Q: The target is a DUF2384 domain-containing protein from Hyphomicrobiales.

Target sequence: MSNEARAKRETADDGKEAGNFPAVLPPDFIVGSDRLDRLRQMGFSNDEIYAIVAPRRTLDRRIQTGRMLSAGESDRVLRLERVHEHAERTLGSRDKAGRWLRKENRALGGAIPIRLLESETGAYMVEEVLTRIDFGMFS

Starting minibinder sequence: MKVSFKELVKALEEVYEDLSKEEKYMANIAYEVLENAFKKSGGKPPKAKDFKGYSKRELYYAIYTLKRVIEKNPKLESDLKEIAKAIFKEMD

Computed backbone of the complex, before any changes:
Amino acid sequence: MSNEARAKRETADDGKEAGNFPAVLPPDFIVGSDRLDRLRQMGFSNDEIYAIVAPRRTLDRRIQTGRMLSAGESDRVLRLERVHEHAERTLGSRDKAGRWLRKENRALGGAIPIRLLESETGAYMVEEVLTRIDFGMFS
Amino acid sequence: MKVSFKELVKALEEVYEDLSKEEKYMANIAYEVLENAFKKSGGKPPKAKDFKGYSKRELYYAIYTLKRVIEKNPKLESDLKEIAKAIFKEMD
């Protein structure tokens, strides 16, 4: 498939009554190790960061050398930020979001939401629950 | 059900500048999902079948974006909840 087969998104402004929105595939997001401090300020412990983002030794090396996080490490940082921010909006405060992420959750079969953030699939399960709360779809 | 796709797009444009970079990316995907669903429905409120062909992640982005639109435009809540229900039904 050529790049022009995907160009239907680039030609979506051909009068499909829609406003023009940017292309849907942004470049990768590589972030610096300074984002680890942001996660701590949101309430993530070092143990949680090391379990989800990368082992301590790896992150210490990034900090020591001043290098950016890898693509995978960056993705996991952004995932934690996104999910926590979503929970804050849904539940009304950072403290409520933090408690919610760390309690067993019936909609997740008794799983603890933060433990599911170690994988992309688990994170989307958590995010789906948050959207169901947003729309009142639990009943 | 009264919201047209044109009305939904106008409401999305109103909130778009308030969105973070990541939320804009989600909204761009949501726009495509919703546009195609309204095309399949012939401009009527989409049903679950009109959302076939998207991953759960893409459908989640659409639901998330609808919530942000509702927050900015509460008058649309009833109509956009019905669309969200249809998306949830396809995800289930």
């Amino acid at each position: 498939m050529s790049n022009e087969a995907r160009a239907k998104r680039e030609t979506a402004d051909d009068g499909k009554e829609a406003g023009n929105f940017p292309a849907v595939l942004p470049p990768d997001f590589i972030v610096g190790s300074d984002r680890l401090d942001r996660l701590r300020q949101m309430g993530f412990s070092n143990d949680e960061i090391y379990a989800i983002v990368a082992p301590r030794r790896t992150l210490d090396r990034r900090i020591q050398t001043g290098r950016m996080l890898s693509a995978g490490e960056s993705d996991r940082v952004l995932r934690l930020e996104r999910v926590h921010e979503h929970a804050e909006r849904t539940l009304g405060s950072r403290d409520k979001a933090g408690r919610w992420l760390r309690k067993e959750n019936r909609a997740l079969g008794g799983a603890i939401p933060i433990r599911l953030l170690e994988s992309e699939t688990g994170a989307y399960m958590v995010e789906e629950v948050l959207t169901r709360i947003d729309f009142g779809m639990f009943s | 059900m009264k919201v047209s796709f044109k009305e939904l797009v106008k409401a999305l444009e109103e909130v778009y500048e308030d969105l973070s970079k990541e939320e804009k990316y989600m909204a761009n995907i949501a726009y495509e999902v919703l546009e195609n669903a309204f095309k399949k429905s012939g401009g009527k409120p989409p049903k679950a079948k009109d959302f076939k062909g998207y991953s759960k992640r893409e459908l989640y982005y659409a639901i998330y974006t609808l919530k942000r639109v509702i927050e900015k435009n509460p008058k649309l809540e009833s109509d956009l909840k019905e669309i969200a229900k249809a998306i949830f039904k396809e995800m289930d």

A: All structures and outcomes discussed here come from computation, not from laboratory measurement.

Q: The first step is I63L, in the binder's third helix, where I63 rests against target T131 and F135. What happens?

A: The variant is predicted to bind much more tightly and becomes the current lead. L63 touches the same residues, but the binder shifts. Its E13 reaches target F21, K81 reaches M137, and K67 hydrogen-bonds to the D134 backbone, while Y60 loses a hydrogen bond to target E127. Leucine branches farther from the backbone than isoleucine, which may suit the helix and let it settle better.

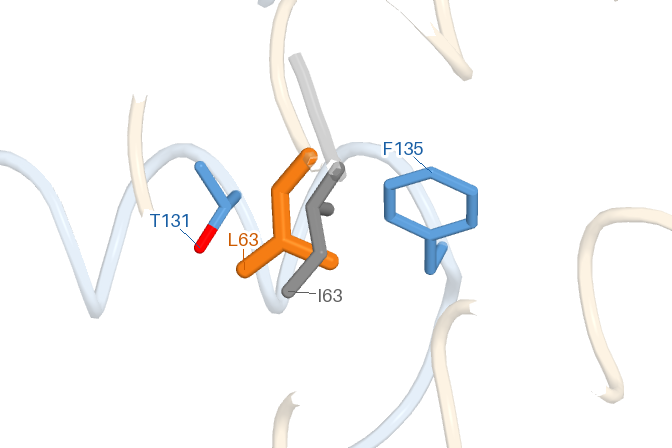
I63L beside target T131 and F135, with the old side chain gray, the new one orange and target residues blue. Dashes in these pictures mark polar contacts in a single prediction; the text counts only contacts that most of the models share.

Q: Next come E17W and K85I. Binder E17, in helix 1, has no stable partner, and K85, in helix 4, touches target M137.

A: Predicted binding is about the same, so neither is kept. W17 finds no partner either, I85 still touches M137, and binder K81 adds a hydrogen bond to the target F135 backbone. Lysine's carbon chain probably already supplies the packing that isoleucine offers.

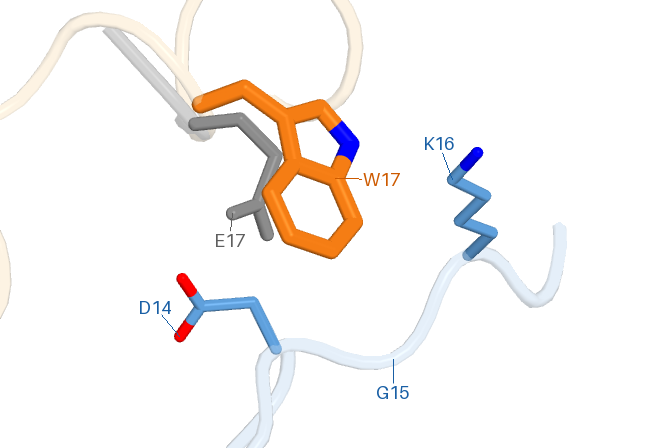
E17W near target D14, G15 and K16, with the old binder laid onto the new pose.

Q: What about E71G? This helix 3 glutamate only grazes target R89.

A: It makes little difference to predicted binding, and the current lead stays. G71 has no lasting contact, and the binder shifts, gaining some contacts and losing others. The glutamate appears dispensable.

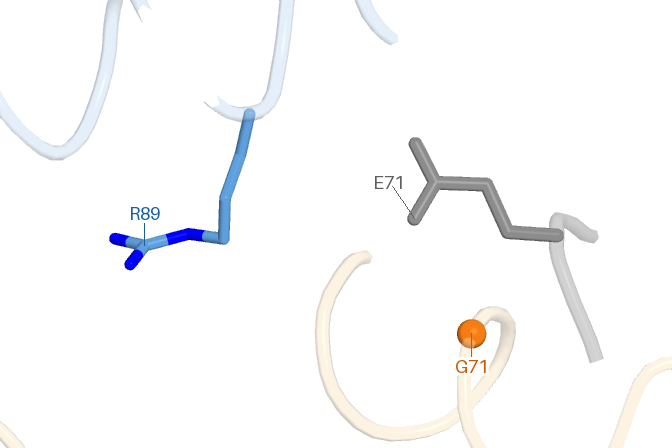
E71G shown with target R89.

Q: The next step pairs K21E with Y60L. Binder K21, in helix 2, brushes target P27 and D28. Y60, in helix 3, hydrogen-bonds to target H86 and lies against H86, E127 and T131.

A: Together they are predicted to strengthen binding, and both join I63L in the current lead. E21 has no stable contact, while L60 nestles among target Y124, E127, E128 and T131. Binder E22, I29 and R57 gain packing against target R82, R6 and Y124, respectively. The smaller leucine may fit this stretch of target helix better, though the two substitutions cannot be credited separately.

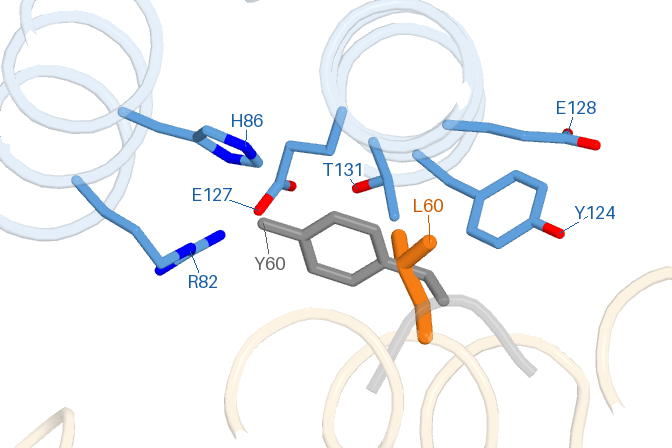
Y60L among target R82, H86, Y124, E127, E128 and T131.

Q: How do E13S and E58Q fare? Binder E13, in helix 1, lies against target N20 and F21, and E58, in helix 3, just reaches target R6 and R9.

A: The variant is predicted to bind about as tightly as the current lead and is not adopted. S13 only skims F21, Q58 has no steady partner, and binder I29 leaves target R6. These contacts seem to contribute little.

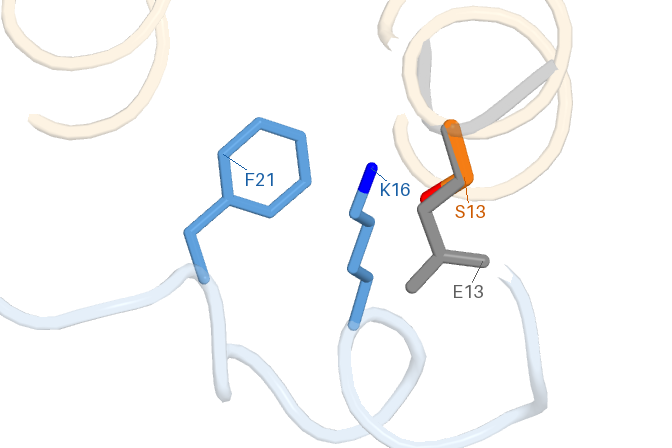
E13S near target K16 and F21, with the old binder superimposed on the new pose.

Q: And E22D with Y64F? Binder E22, in helix 2, packs and forms a salt bridge with target R82. Y64, in helix 3, leans on target H86 and hydrogen-bonds to R89.

A: This variant is predicted to bind more weakly and is set aside. D22 keeps both interactions with R82, while F64 touches H86 and R89 without the hydrogen bond. Binder E23 also comes near the like-charged target E85. The missing hydroxyl or the shorter acid could be responsible.

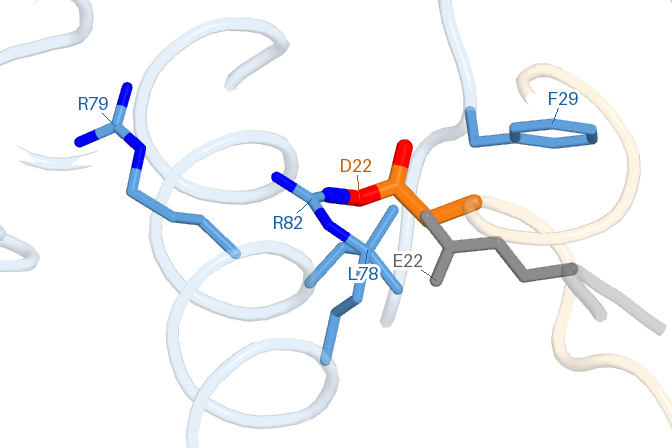
E22D with target F29, L78, R79 and R82.

Q: I29V and E32I both fall in helix 2. Binder I29 rests on target R6, and E32 forms a salt bridge with that arginine while sitting near the like-charged target E10. What follows?

A: The pair is predicted to weaken binding and is dropped. Neither new side chain holds a contact, the binder moves, and its Y25 comes away from target P27. Losing the hold on R6 probably outweighs any relief from the repulsion with E10.

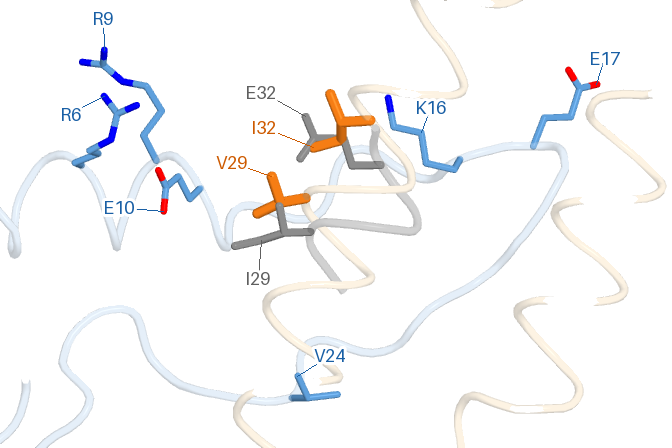
E32I and I29V near target R6, R9, E10, K16, E17 and V24.

Q: What does Y64F do alone, replacing the binder tyrosine that leans on target H86 and hydrogen-bonds to R89?

A: It is predicted to weaken binding, so tyrosine stays. F64 sits against target H86 and E127 but cannot hydrogen-bond to R89. Since only the hydroxyl is removed, that bond probably matters, and its loss could account for the earlier result with E22D.

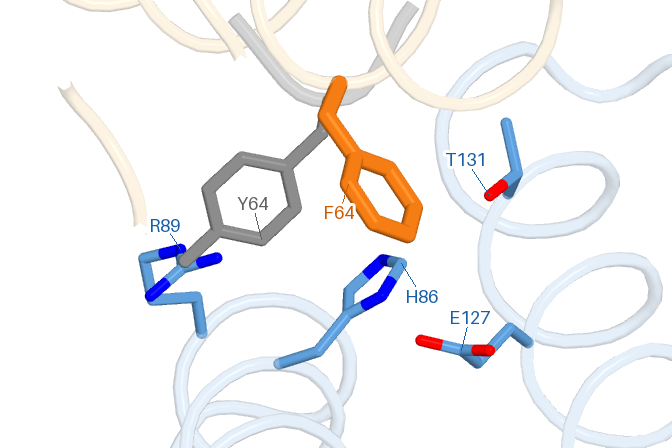
Y64F beside target H86, R89, E127 and T131.

Q: Suppose Y64W replaces that tyrosine instead, together with Y25K. Binder Y25, in helix 2, hydrogen-bonds to target N3 and lies across P26 and P27.

A: Weaker binding is predicted, and neither is carried forward. The binder shifts, K25 touches target P26 and F29, and W64 keeps only the contact with target H86. Both tyrosines' hydrogen bonds are gone, a plausible cause, although each substitution's share is unclear.

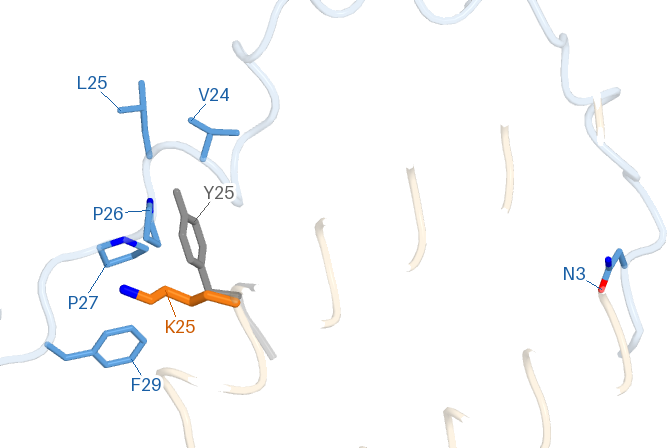
Y25K with target N3, V24, L25, P26, P27 and F29.

Q: Next are E22P and K67R. Binder E22 pairs with target R82, while K67, in helix 3, lies along target D134 and F135 and hydrogen-bonds to the D134 backbone.

A: The design is predicted to bind more weakly, leaving the current lead in place. P22 loses R82 altogether. R67 keeps the packing but trades the backbone hydrogen bond for a salt bridge with D134. Proline removes a charge pair and may disturb helix 2, but the trade at position 67 could also cost something.

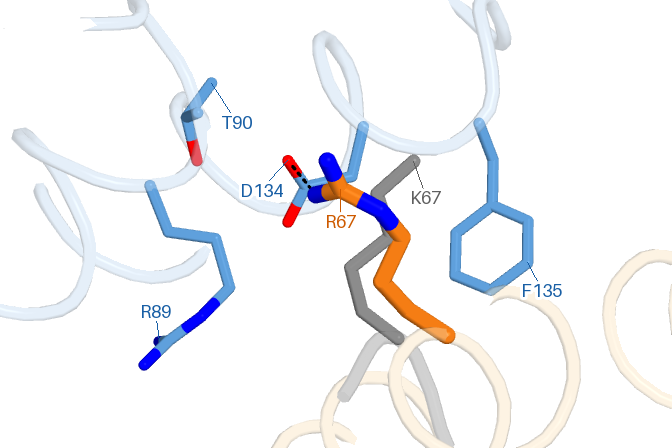
K67R near target R89, T90, D134 and F135.

Q: What of I29D with D92Y? Binder I29 touches target R6. D92, at the binder's C-terminus, forms a salt bridge with target R132 and lies near the like-charged E128.

A: These are predicted to weaken binding greatly and are not kept. D29 forms a salt bridge with R6, and Y92 packs against and hydrogen-bonds to both E128 and R132. Those new contacts look reasonable, so the lost charge pair with R132 is one suspect.

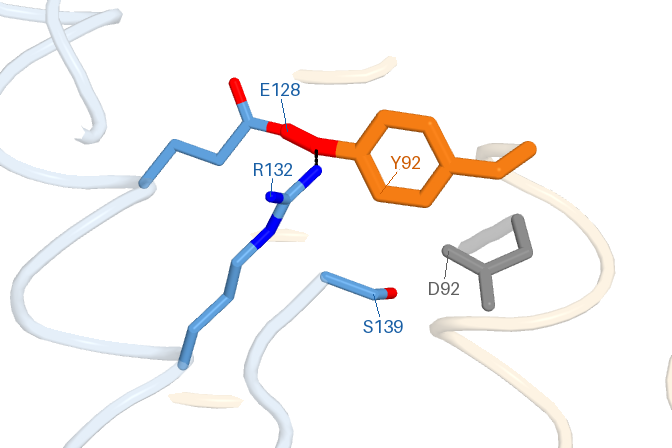
D92Y beside target E128, R132 and S139.

Q: And D92F alone, replacing the same aspartate next to target E128 and R132?

A: That variant is predicted to bind far more weakly, so aspartate remains. F92 lies against both residues without a salt bridge, and binder E22, I29 and R57 lose packing elsewhere. Both aromatic replacements remove the side chain's negative charge, which suggests that packing cannot stand in for the pairing with R132.

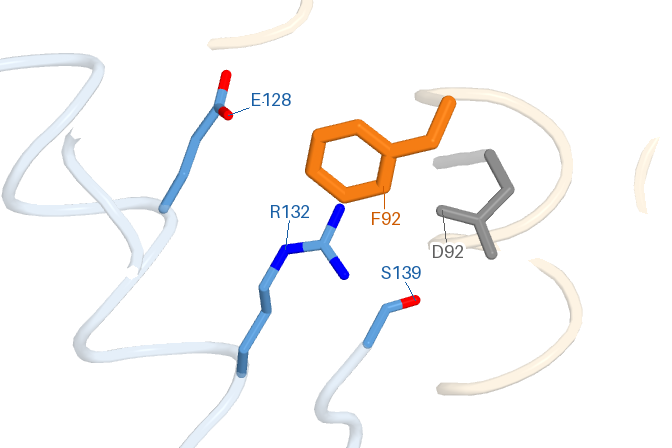
D92F with target E128, R132 and S139.

Q: The next step combines Y25I and K85M. Binder Y25 contacts target N3, P26 and P27, and K85 rests on target M137.

A: Predicted binding is essentially unchanged, and the current lead stays. I25 moves onto target L25, and M85 touches target F135 as well as M137. As the binder shifts, its L12 and Y16 leave target F21, I29 takes their place, and R57 hydrogen-bonds to the target E120 backbone. The gains may offset the losses.

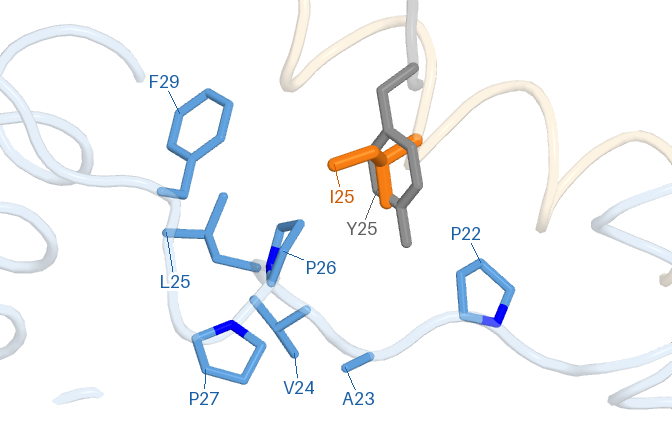
Y25I along target P22, A23, V24, L25, P26, P27 and F29.

Q: How about E21F and L80V? Neither binder E21, in helix 2, nor L80, in helix 4, has a lasting contact with the target.

A: They are predicted to leave binding much as it is, so neither is adopted. The binder repositions, with F21 against target P27 and V80 just reaching target F135. These extra contacts are probably too peripheral to matter.

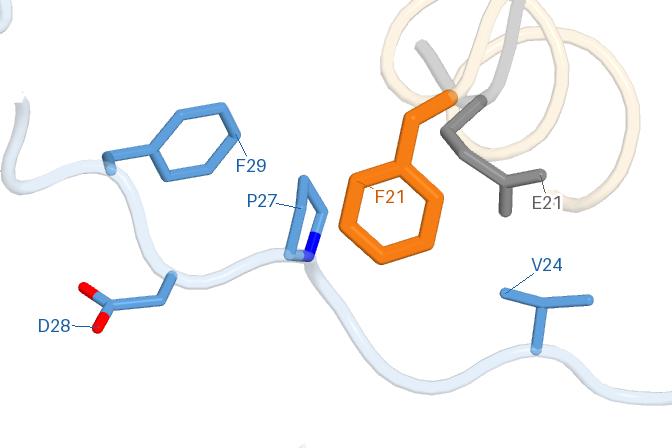
E21F near target V24, P27, D28 and F29.

Q: What happens with F88D? This helix 4 phenylalanine sits among target T131, R132, F135 and M137.

A: Much weaker binding is predicted, and phenylalanine is retained. D88 forms a salt bridge with R132 and still touches M137, but loses T131 and F135. A small charged group probably cannot replace a large ring on this partly hydrophobic patch, and stripping water from it is costly.

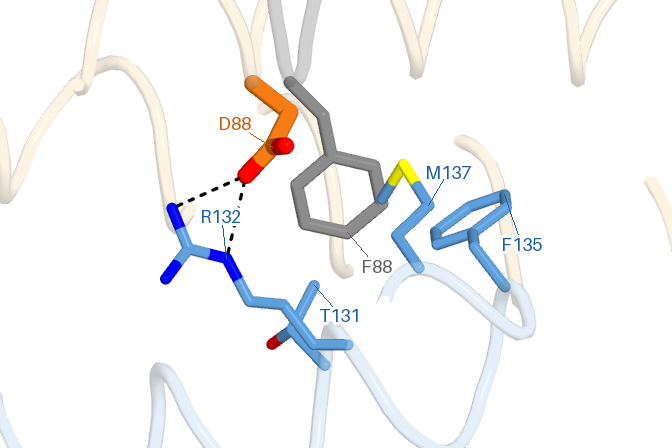
F88D among target T131, R132, F135 and M137.

Q: Now take L60Y with Y64G. Binder L60 packs against target Y124, E127, E128 and T131, and Y64 engages target H86 and R89.

A: The combination is predicted to weaken binding sharply and is set aside. Y60 keeps most of the packing and hydrogen-bonds to target E128 and R132, but G64 has no partner. Binder K56 also leaves target Y124, and K67 loses its bond to the D134 backbone. Glycine removes the ring and hydroxyl and may loosen helix 3, though the bulkier residue at 60 could contribute.

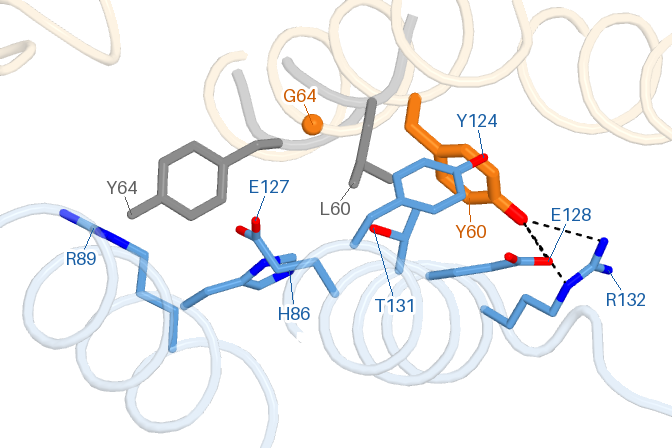
L60Y and Y64G with target H86, R89, Y124, E127, E128, T131 and R132.

Q: What do E13K and A86I do? Binder E13 lies against target N20 and F21, while A86, in helix 4, has no regular partner.

A: Binding is predicted to be about equal, and the current lead is unchanged. K13 keeps both contacts, and I86 makes none. With serine also tolerated there, position 13 seems largely indifferent to charge.

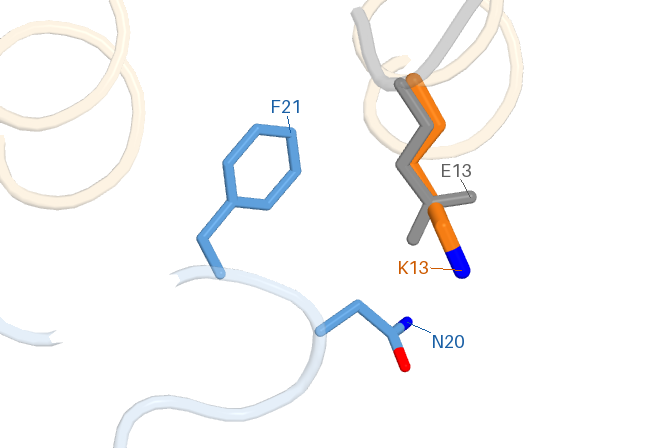
E13K beside target N20 and F21.

Q: And L63K, replacing the binder leucine that rests on target T131 and F135?

A: The variant is predicted to bind about as tightly and is not taken up. K63 gives up that packing for a salt bridge with target E128, which no longer touches binder M91 or sits near the like-charged D92. The electrostatic gains may balance the lost packing. Lysine, like leucine, is unbranched next to the backbone, consistent with isoleucine's shape being the original drawback.

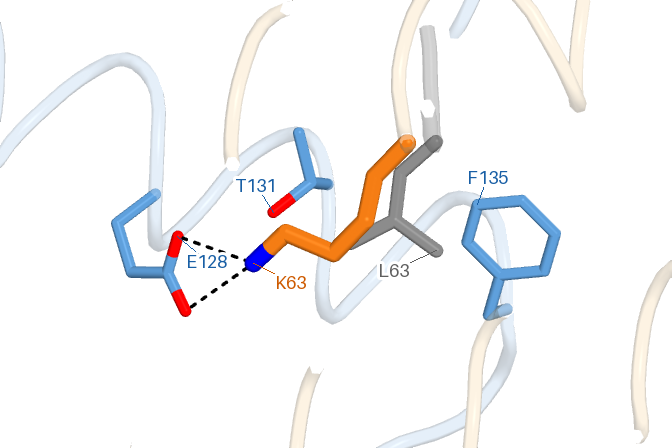
L63K with target E128, T131 and F135.

Q: How does Y25I fare with R57N? Binder Y25 contacts target N3, P26 and P27. R57, in helix 3, forms salt bridges with target E120 and E127, rests on Y124 and lies near the like-charged R82.

A: This pair is predicted to weaken binding and is not kept. The binder shifts, I25 only grazes target L25, and N57 keeps Y124 but loses the salt bridges. Since Y25I is tolerated alongside K85M, the missing arginine is the likelier cause, though no variant isolates it.

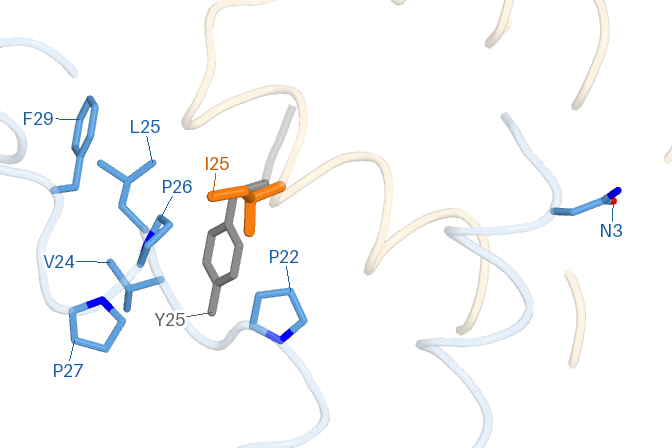
Y25I near target N3, P22, V24, L25, P26, P27 and F29.

Q: Which design ranks best overall?

A: The current lead, carrying K21E, Y60L and I63L. It is predicted to bind much more tightly than the starting design, and its interface is modelled with confidence.

Final minibinder sequence: MKVSFKELVKALEEVYEDLSEEEKYMANIAYEVLENAFKKSGGKPPKAKDFKGYSKRELLYALYTLKRVIEKNPKLESDLKEIAKAIFKEMD

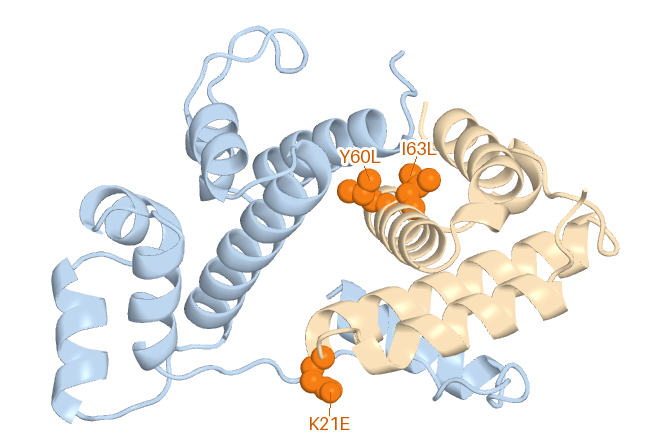
The whole final complex, with the target pale blue, the binder pale orange and the side chains that differ from the start as orange spheres.

Q: So what does this target want from a binder?

A: The predictions favor an interface centered on binder helices 3 and 4, against the target stretch from Y124 to M137. They favor a large hydrophobic ring at binder position 88, an acid at 92 to pair with target R132, and tyrosine at 64 to hydrogen-bond to target R89. At 63, leucine ranks far above isoleucine, and lysine does about as well as leucine.

Paired substitutions give less certain support to leucine at binder position 60, arginine at 57 facing target E120 and E127, an acid at 22 facing target R82, and glutamate at 32 facing target R6. Binder positions 13, 17, 21, 58, 71, 80, 85 and 86 appear more forgiving.

The predictions argue against an acid at 88, aromatics at 92, and any loss of the hydroxyl at 64. A new salt bridge is no guarantee of tighter predicted binding, so each should be weighed against the packing and polar contacts it replaces.